Designing a Minibinder for an Actinomycete SET Domain Protein, One Swap at a Time

The target here is a SET domain-containing protein from Actinomycetes, and the site on it poses a mixed chemical problem. Much of the surface is greasy: F126, P107, F108, M120, I118, P128 and L111 all offer contact area. Charge is scattered among them, with R148 near one end and D130 near another, and the loop around A114 to C117 exposes backbone groups that want hydrogen-bonding partners. A binder has to cover the grease, respect the charges and satisfy the backbone, all at once.

The binder is a 67-residue helical minibinder. Helix 1 and helix 3 do most of the touching, and the C-terminal tail adds more. Structures and binding effects alike are computed predictions, not measurements.

Target sequence: MSTSTFYEVADDRPAGAGLVAAAPIAAGTAVADFADRPVHTVPSVYTIQVGVAEHVDSPTVRYLNHSCAANVFVDTVARIVITMRAIGQGEELTFFYPSTEWAMVRPFACLCAAPDCIGMVQGAYFLPSDVLARYPLSPHIRKLDADRGGPSRDRPPVPGSGS

Starting binder sequence: GRIKESIKFAYDYFKDYPEALKEFEDFLEDFLKDAEDDDEDDLRRLYKFIRKLIRKHRKKFKNKPRR

Here is the predicted structure of the unmutated complex.
């Protein structure tokens, strides 16, 4: 029995397992909830980052693959997966990994044909800020992106404290 | 910094694809003469090259690397 009326795990895909729509899904639909999952401080290839040092493994969310033209958003505050557009039956559910992942355990090349494909998927830390600004982002990614433009990166000429 | 770490991750990915690895190494010879770690313009140059390289060789990259 599938765990949801919205999707099924499909494991015969070229990239391995993925979630596919079991029936048409309207835009703005919460299709998964992972609020009941424990939070870990150490990431793995299966976790989704939900805060600066917070990572979650979920039996369903772990199957979400990356797309540079993603059709779901992982809301890390509400801990839900929500569709950003209508999704047809059989269409794979995908999210933009840098929207949650700062520095990934296992980076990879994205092979999608989208004209705006980012190529290497490594996490938000590795994307130029103007590229990252094109996408909806989790609050921890927005904070980390803003912080990397701060004084430590600018190397201010005024010496403050010791070294 | 992020440039050095991005290079490390790209090497780890391309190490199994000799043609792409050679092109990446050729790019790096000149890039590393001028690049400053954490410089935004240098990051953008690296990003654009890696993206271009992946798109050039996409048919050779068989495994979708989610995991």

Each mutant below is compared with the parent sequence, meaning the best design so far. A mutant replaces the parent only when it is predicted to bind better.

Q: Helix 1 of the binder places Y13 against the target's F108, A109 and M120. What happens with Y13Q, which trades an aromatic ring for a smaller, polar side chain?

A: The swap is expected to hurt binding badly, so the parent sequence stays. The model finds no dependable placement for the mutant, which leaves no new contacts to read. The ring's contact area is gone, but the contacts alone can't show why the effect is so large.

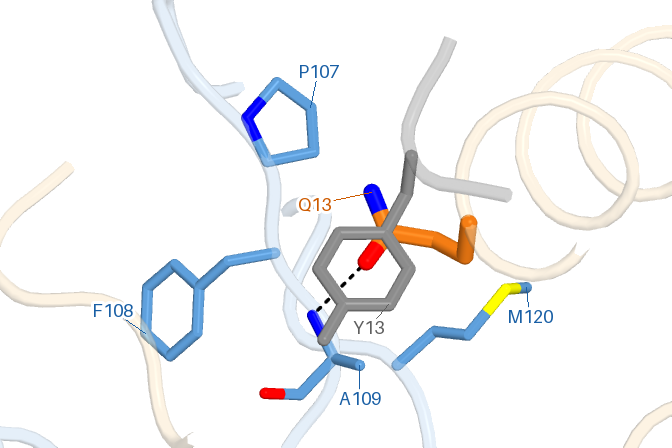
Close-up of Y13Q near the target's P107, F108, A109 and M120, with the old side chain in gray, the new one in orange and the target's residues in blue. Each close-up shows one of several predicted models, with close polar atoms joined by dashes; the discussion ignores those that don't recur across predictions.

Q: One face of helix 1 also carries F9, which rests on the target's P107 and F126. How does F9K, a charged chain in place of a ring, fare there?

A: Badly: F9K is expected to hurt binding by a wide margin, and the parent is kept. Again the predicted complex is too uncertain to list contacts for K9. A likely reason is that lysine brings a charge to a spot where the phenylalanine was meeting largely greasy neighbors.

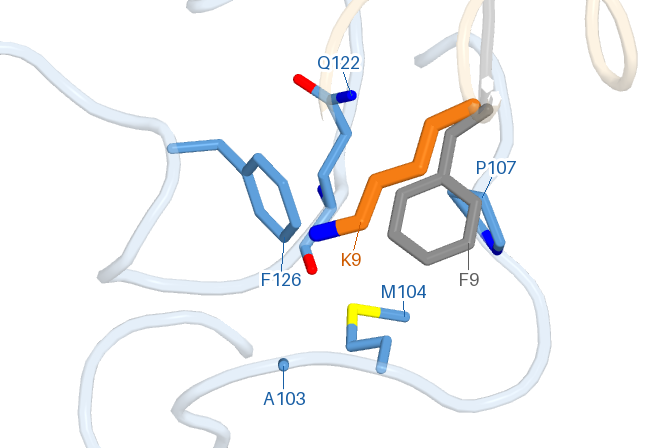
Close-up of F9K, laid onto the earlier design's pose, near the target's A103, M104, P107, Q122 and F126.

Q: F61 sits in the binder's C-terminal loop and touches the target's L111. Would a larger aromatic, F61W, do more with that leucine?

A: F61W is expected to hurt, and the parent sequence carries on. W61 still meets L111. Elsewhere, R2 picks up contact with the target's R148 while R67 loses its contact with Y46. The extra bulk may fit less comfortably, but these small changes don't really account for the result.

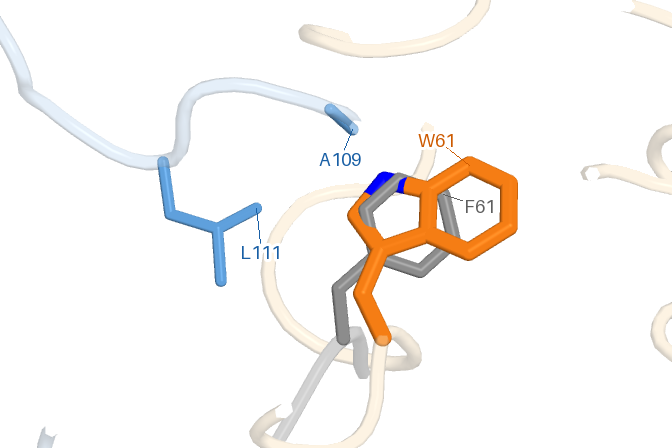
Close-up of F61W near the target's A109 and L111.

Q: This mutant makes two swaps. L43I changes a helix 3 residue that packs against the target's F126 and P128, and F61L changes the loop residue that meets L111. Can these smaller or reshaped greasy side chains hold the same ground?

A: Together they are expected to hurt, so neither is carried forward. I43 keeps P128 but loses F126, and L61 has only a faint contact with L111. R67 gains a hydrogen bond to the target's Y97 and loses Y46. Reduced greasy contact is a plausible reason, though the pair doesn't show which swap matters more.

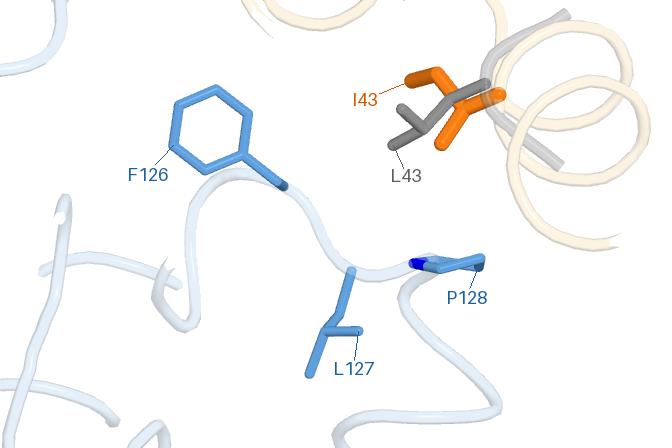
Close-up of L43I near the target's F126, L127 and P128.

Q: On helix 3, the R51 side chain hydrogen-bonds to the backbone of the target's P115 and C117 and lies against I118. In the tail, K64 makes only glancing contacts, among them N65 and F108. What do R51W and K64E do together?

A: The double mutant is expected to hurt binding severely, and the parent remains. W51 keeps I118 and the hydrogen bond to C117's backbone but loses the one to P115, while E64 now rests on F108. R2, S6 and Y13 on helix 1 each lose a contact as well. Losing part of arginine's hydrogen bonding probably contributes, but the two swaps aren't separated.

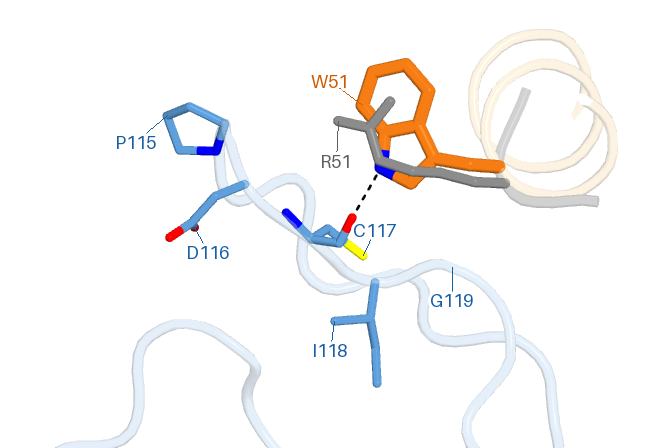
Close-up of R51W near the target's P115, D116, C117, I118 and G119.

Q: Near the start of helix 1, R2 packs on the target's Y125, with its backbone hydrogen-bonded to that residue, and its positive charge sits close to R148. E5 packs on F126. Do R2Y and E5K improve this corner?

A: They are expected to hurt it badly, and the parent stays in place. No trustworthy pose emerges, so the new side chains have no contacts to report. Removing R2's charge should ease its repulsion with R148, so that repulsion can't explain the loss, and the pair hides which swap does the damage.

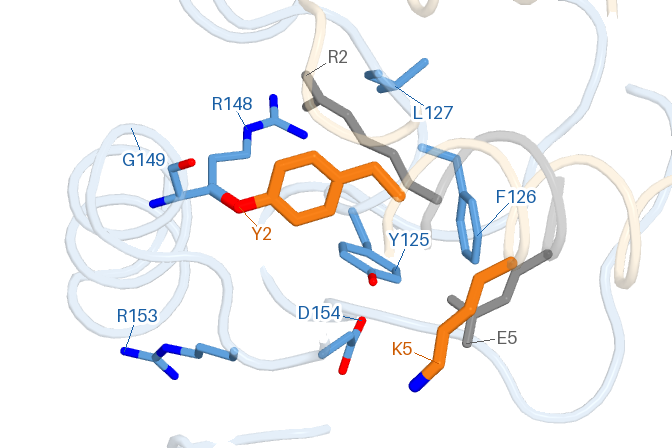
Close-up of R2Y and E5K near the target's Y125, F126, L127, R148, G149, R153 and D154.

Q: The same arginine can be tested by itself. R2 still packs on the target's Y125, bonds to it through its backbone and sits near the like-charged R148. What does R2H do?

A: R2H is expected to hurt, though less drastically than the previous mutant, and the parent sequence is unchanged. H2 keeps both the packing and the backbone hydrogen bond to Y125, while the close approach to R148 disappears. I50 also loses its contact with M120. Histidine's shorter reach may cost something that these contacts don't fully capture.

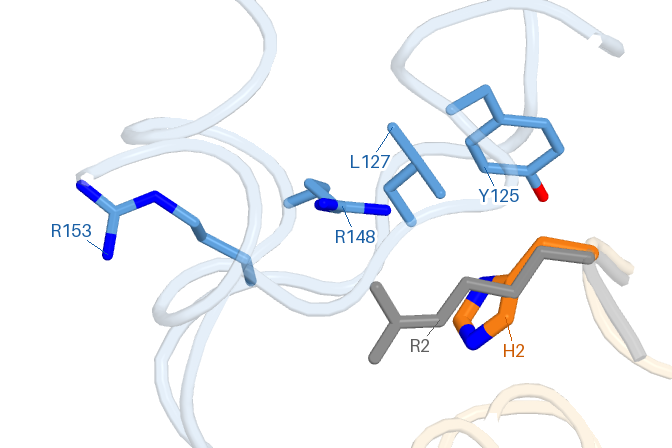
Close-up of R2H near the target's Y125, L127, R148 and R153.

Q: Y13Q returns, this time alongside I50S. In the parent, Y13 packs on the target's F108, A109 and M120, and I50 on helix 3 also packs on M120. What happens when both positions turn polar?

A: This mutant is expected to help, and it becomes the new parent sequence. The Q13 side chain hydrogen-bonds to the backbone of A109, and S50 still touches M120. R2 gains F126 and R148 and F9 gains Q122, while S6 loses F126 and R55 loses its bond to A114's backbone. Glutamine can satisfy a polar backbone group, yet Y13Q alone fared badly, so the benefit seems to depend on the pairing. I50S hasn't been tried by itself.

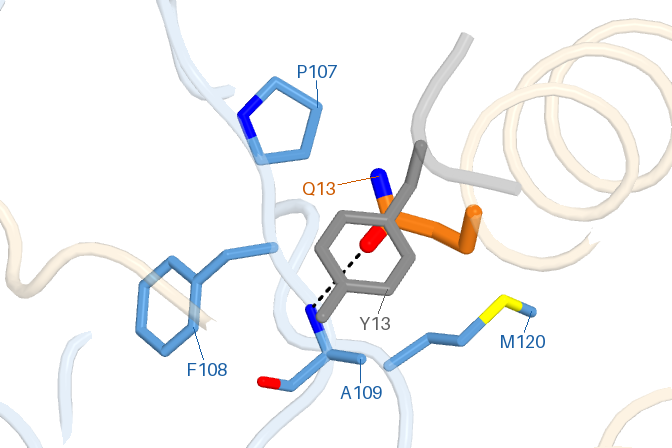
Close-up of Y13Q near the target's P107, F108, A109 and M120.

Q: K64 in the tail only grazes the target's F108. Does K64Q, which removes the charge and keeps a polar chain, change much?

A: The swap is expected to make little difference, so the parent is retained. Q64 packs more firmly on F108, but that contact doesn't translate into a predicted gain. The site may simply contribute little to binding.

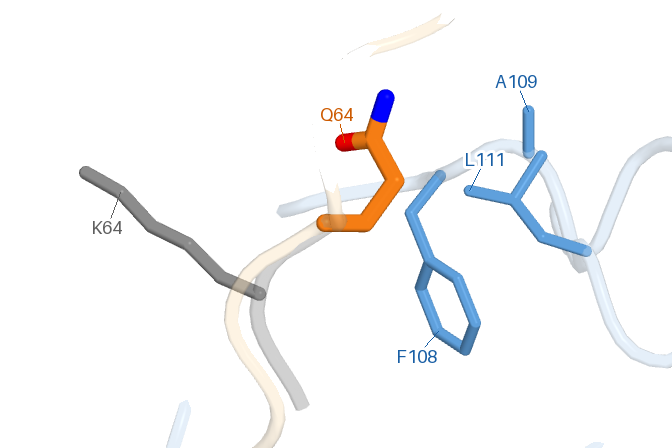
Close-up of K64Q near the target's F108, A109 and L111.

Q: R51 still reaches the backbone of the target's P115 and C117, while D38, in a loop before helix 3, has no steady contact. How do D38Q and R51N fare together?

A: The pair is expected to hurt, and the parent sequence holds. N51 keeps the hydrogen bond to C117's backbone and gains contact with I118, but the bond to P115 is gone. I54 also loses A109, and Q38 touches nothing steadily. Asparagine is shorter than arginine, which may be why it can't serve both backbone partners.

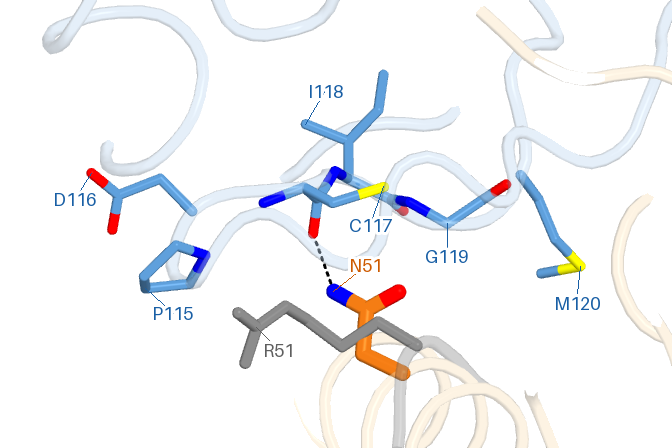
Close-up of R51N near the target's P115, D116, C117, I118, G119 and M120.

Q: R44 on helix 3 forms a salt bridge with the target's D130, and F61 in the tail packs on L111. What follows from R44E, which flips the charge, and F61A, which removes the ring?

A: Binding is expected to suffer, so the parent is kept. E44 packs on P128 but now sits near D130 with the same negative charge, and A61 has no steady contact. Q13 gains A109, while I54 loses it. Repulsion at D130 and lost greasy contact at L111 both fit the result, and this mutant can't divide the blame.

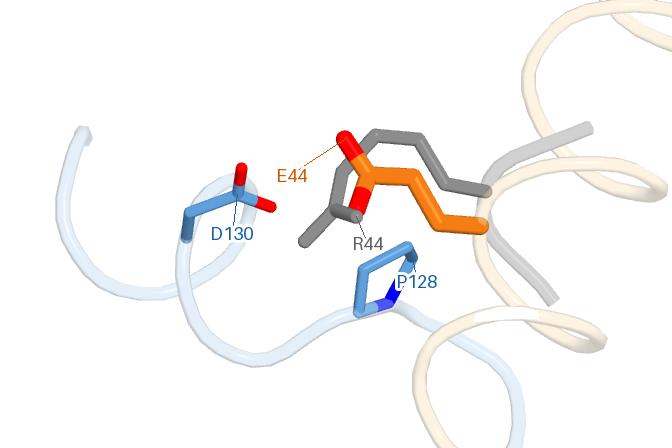
Close-up of R44E near the target's P128 and D130.

Q: S6 on helix 1 hydrogen-bonds to the target's Q122, and D12 on the same helix has no steady contact. What do S6Y and D12E bring?

A: Together they are expected to help, and this mutant becomes the parent sequence. Y6 packs on M120, Q122 and F126, while E12 still touches nothing steadily. F14 gains M120, L43 gains L127 and Q13 gains A109, though I54 loses A109. A large aromatic covering more of this greasy patch is a sensible explanation, but D12E comes along untested on its own.

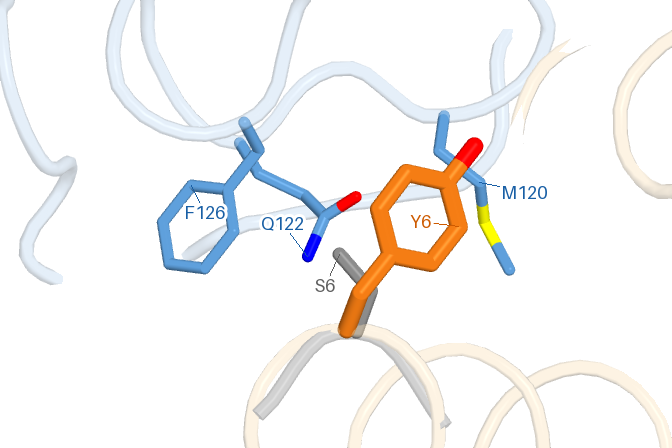
Close-up of S6Y near the target's M120, Q122 and F126.

Q: In the new parent, F9 packs on the target's P107 and Q122. E40, at the start of helix 3, hydrogen-bonds to S129 and packs on P128, despite sitting near the like-charged D130. How do F9Y and E40Y perform?

A: The double mutant is expected to hurt, so the parent stays. Y9 keeps its contacts and adds F126, while Y40 turns to R148, packing on it and hydrogen-bonding to it. That costs E40's bonds to S129, and F14 and L43 each lose a contact. The lost polar contacts at S129 may matter, but the two swaps remain tangled.

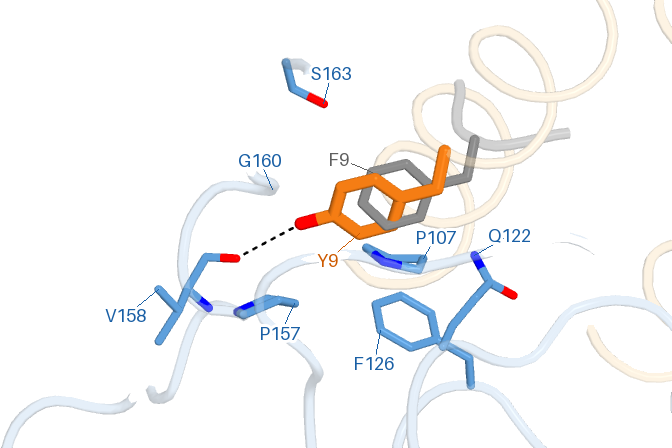
Close-up of F9Y near the target's P107, Q122, F126, P157, V158, G160 and S163.

Q: Now F9 changes alone, from the same contacts with the target's P107 and Q122. Can F9H, a smaller ring with polar atoms, serve this spot?

A: F9H is expected to help, and it is carried forward as the parent sequence. H9 keeps P107 and Q122, adds F126 and forms a hydrogen bond to Q122. I54 regains A109, while F14 loses M120. Histidine plausibly suits this mixed spot because it offers both a flat ring and a polar group.

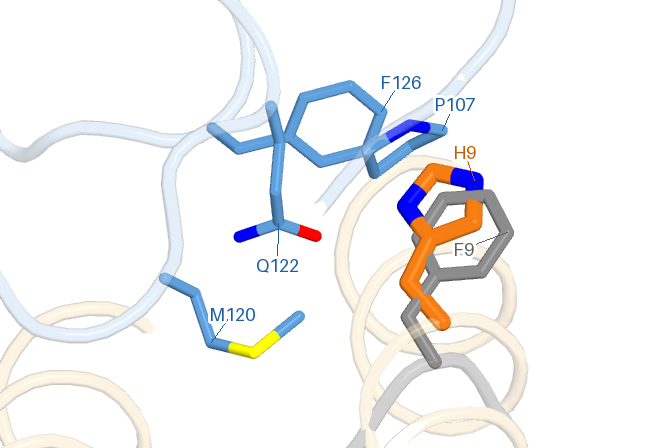
Close-up of F9H near the target's P107, M120, Q122 and F126.

Q: Neither D38 nor K64 has a steady contact with the target in this parent. Can the greasier swaps D38Y and K64I find one?

A: They are expected to leave binding about where it was, so the parent remains. Y38 and I64 still make no steady contact. R58 gains A113 and E40 loses P128, which are minor shifts. With so little interaction at either position, a nearly neutral result is unsurprising.

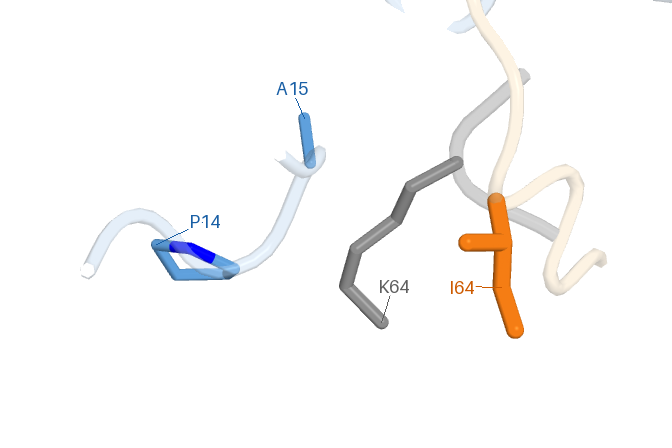
Close-up of K64I near the target's P14 and A15.

Q: D26 on helix 2 sits away from the target, while F61 packs on L111. What is the effect of D26K with F61L?

A: Predicted binding barely moves, and the parent is kept. L61 still packs on L111 and K26 makes no steady contact, but the whole pose shifts. R51 gains I118, while R66 loses N65 and R67 loses Y97. Leucine can supply greasy contact here, although the shifted pose makes a clean reading difficult.

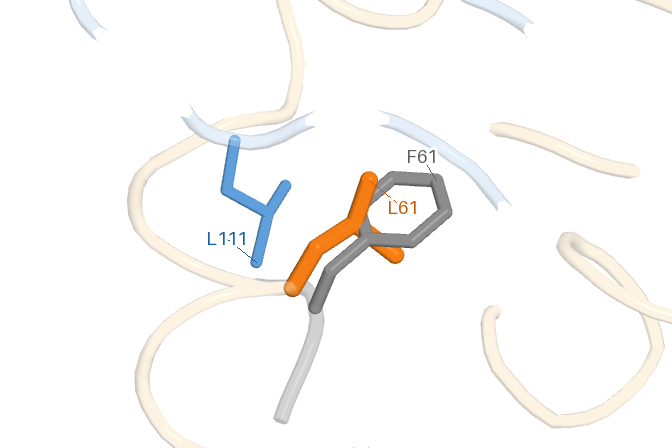
Close-up of F61L near the target's L111.

Q: L32 on helix 2 doesn't touch the target, whereas I54 on helix 3 packs on A109, G119 and M120. Do the larger rings of L32F and I54F add anything?

A: No clear change is expected, so the parent sequence stands. F54 keeps the same three neighbors. H9 gains M120 and R51 gains I118, but Q13 loses A109, R55 loses its bond to A114's backbone, and F61 trades L111 for A109. Gains and losses on this scale may roughly cancel.

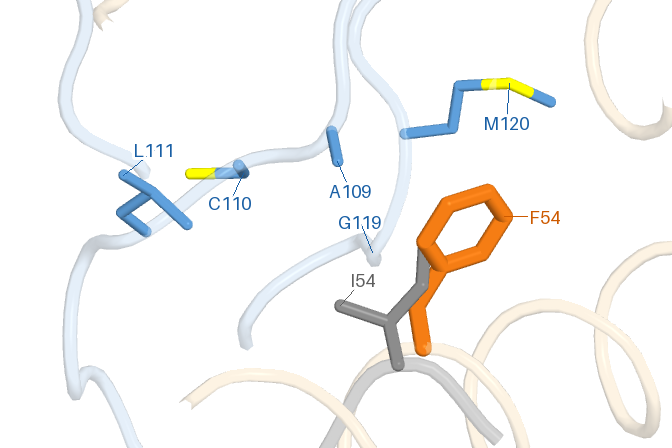
Close-up of I54F near the target's A109, C110, L111, G119 and M120.

The best design overall is therefore the F9H mutant, which also carries Y13Q, I50S, S6Y and D12E. It is expected to bind much better than the starting design, and its predicted interface is confident.

Final binder sequence: GRIKEYIKHAYEQFKDYPEALKEFEDFLEDFLKDAEDDDEDDLRRLYKFSRKLIRKHRKKFKNKPRR

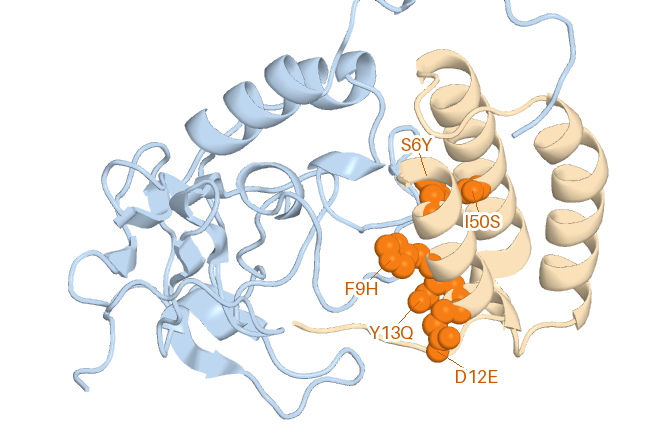
The whole final complex, with the target in pale blue, the binder in pale orange and the side chains that differ from the start shown as orange spheres.

What does this target want from a binder? On helix 1, the predictions favor rings that suit a mixed surface. Histidine at position 9 is the clearest case, because it was tested alone: it meets P107, F126 and Q122, where lysine fails badly. Tyrosine at position 6 looks good over M120, Q122 and F126, though it arrived with D12E. Glutamine at position 13 can bond to the backbone of P107 and A109, but it is favored only alongside I50S. Arginine at position 2 is worth keeping despite its closeness to R148, since histidine alone did worse.

On helix 3, the predictions favor long, positively charged side chains where they have partners. R51 reaches the backbone of P115 and C117, and both mutants that replaced it lost ground, though each carried a second swap. R44 pairs with D130, so a negative charge there is best avoided. E40 appears useful for its bond to S129, and L43 for its cover of F126 and P128, but both were tested only in pairs. I54 is already well matched, and a larger ring there, tested with L32F, brought no clear gain.

In the tail, position 61 wants a greasy side chain against L111. Phenylalanine is the safe choice: tryptophan did worse alone, alanine did worse in a pair, and leucine gave mixed results in pairs. Positions 38 and 64 offer little leverage. Overall, the predictions favor matching each patch's chemistry over simply adding bulk, and testing paired swaps separately before trusting either one.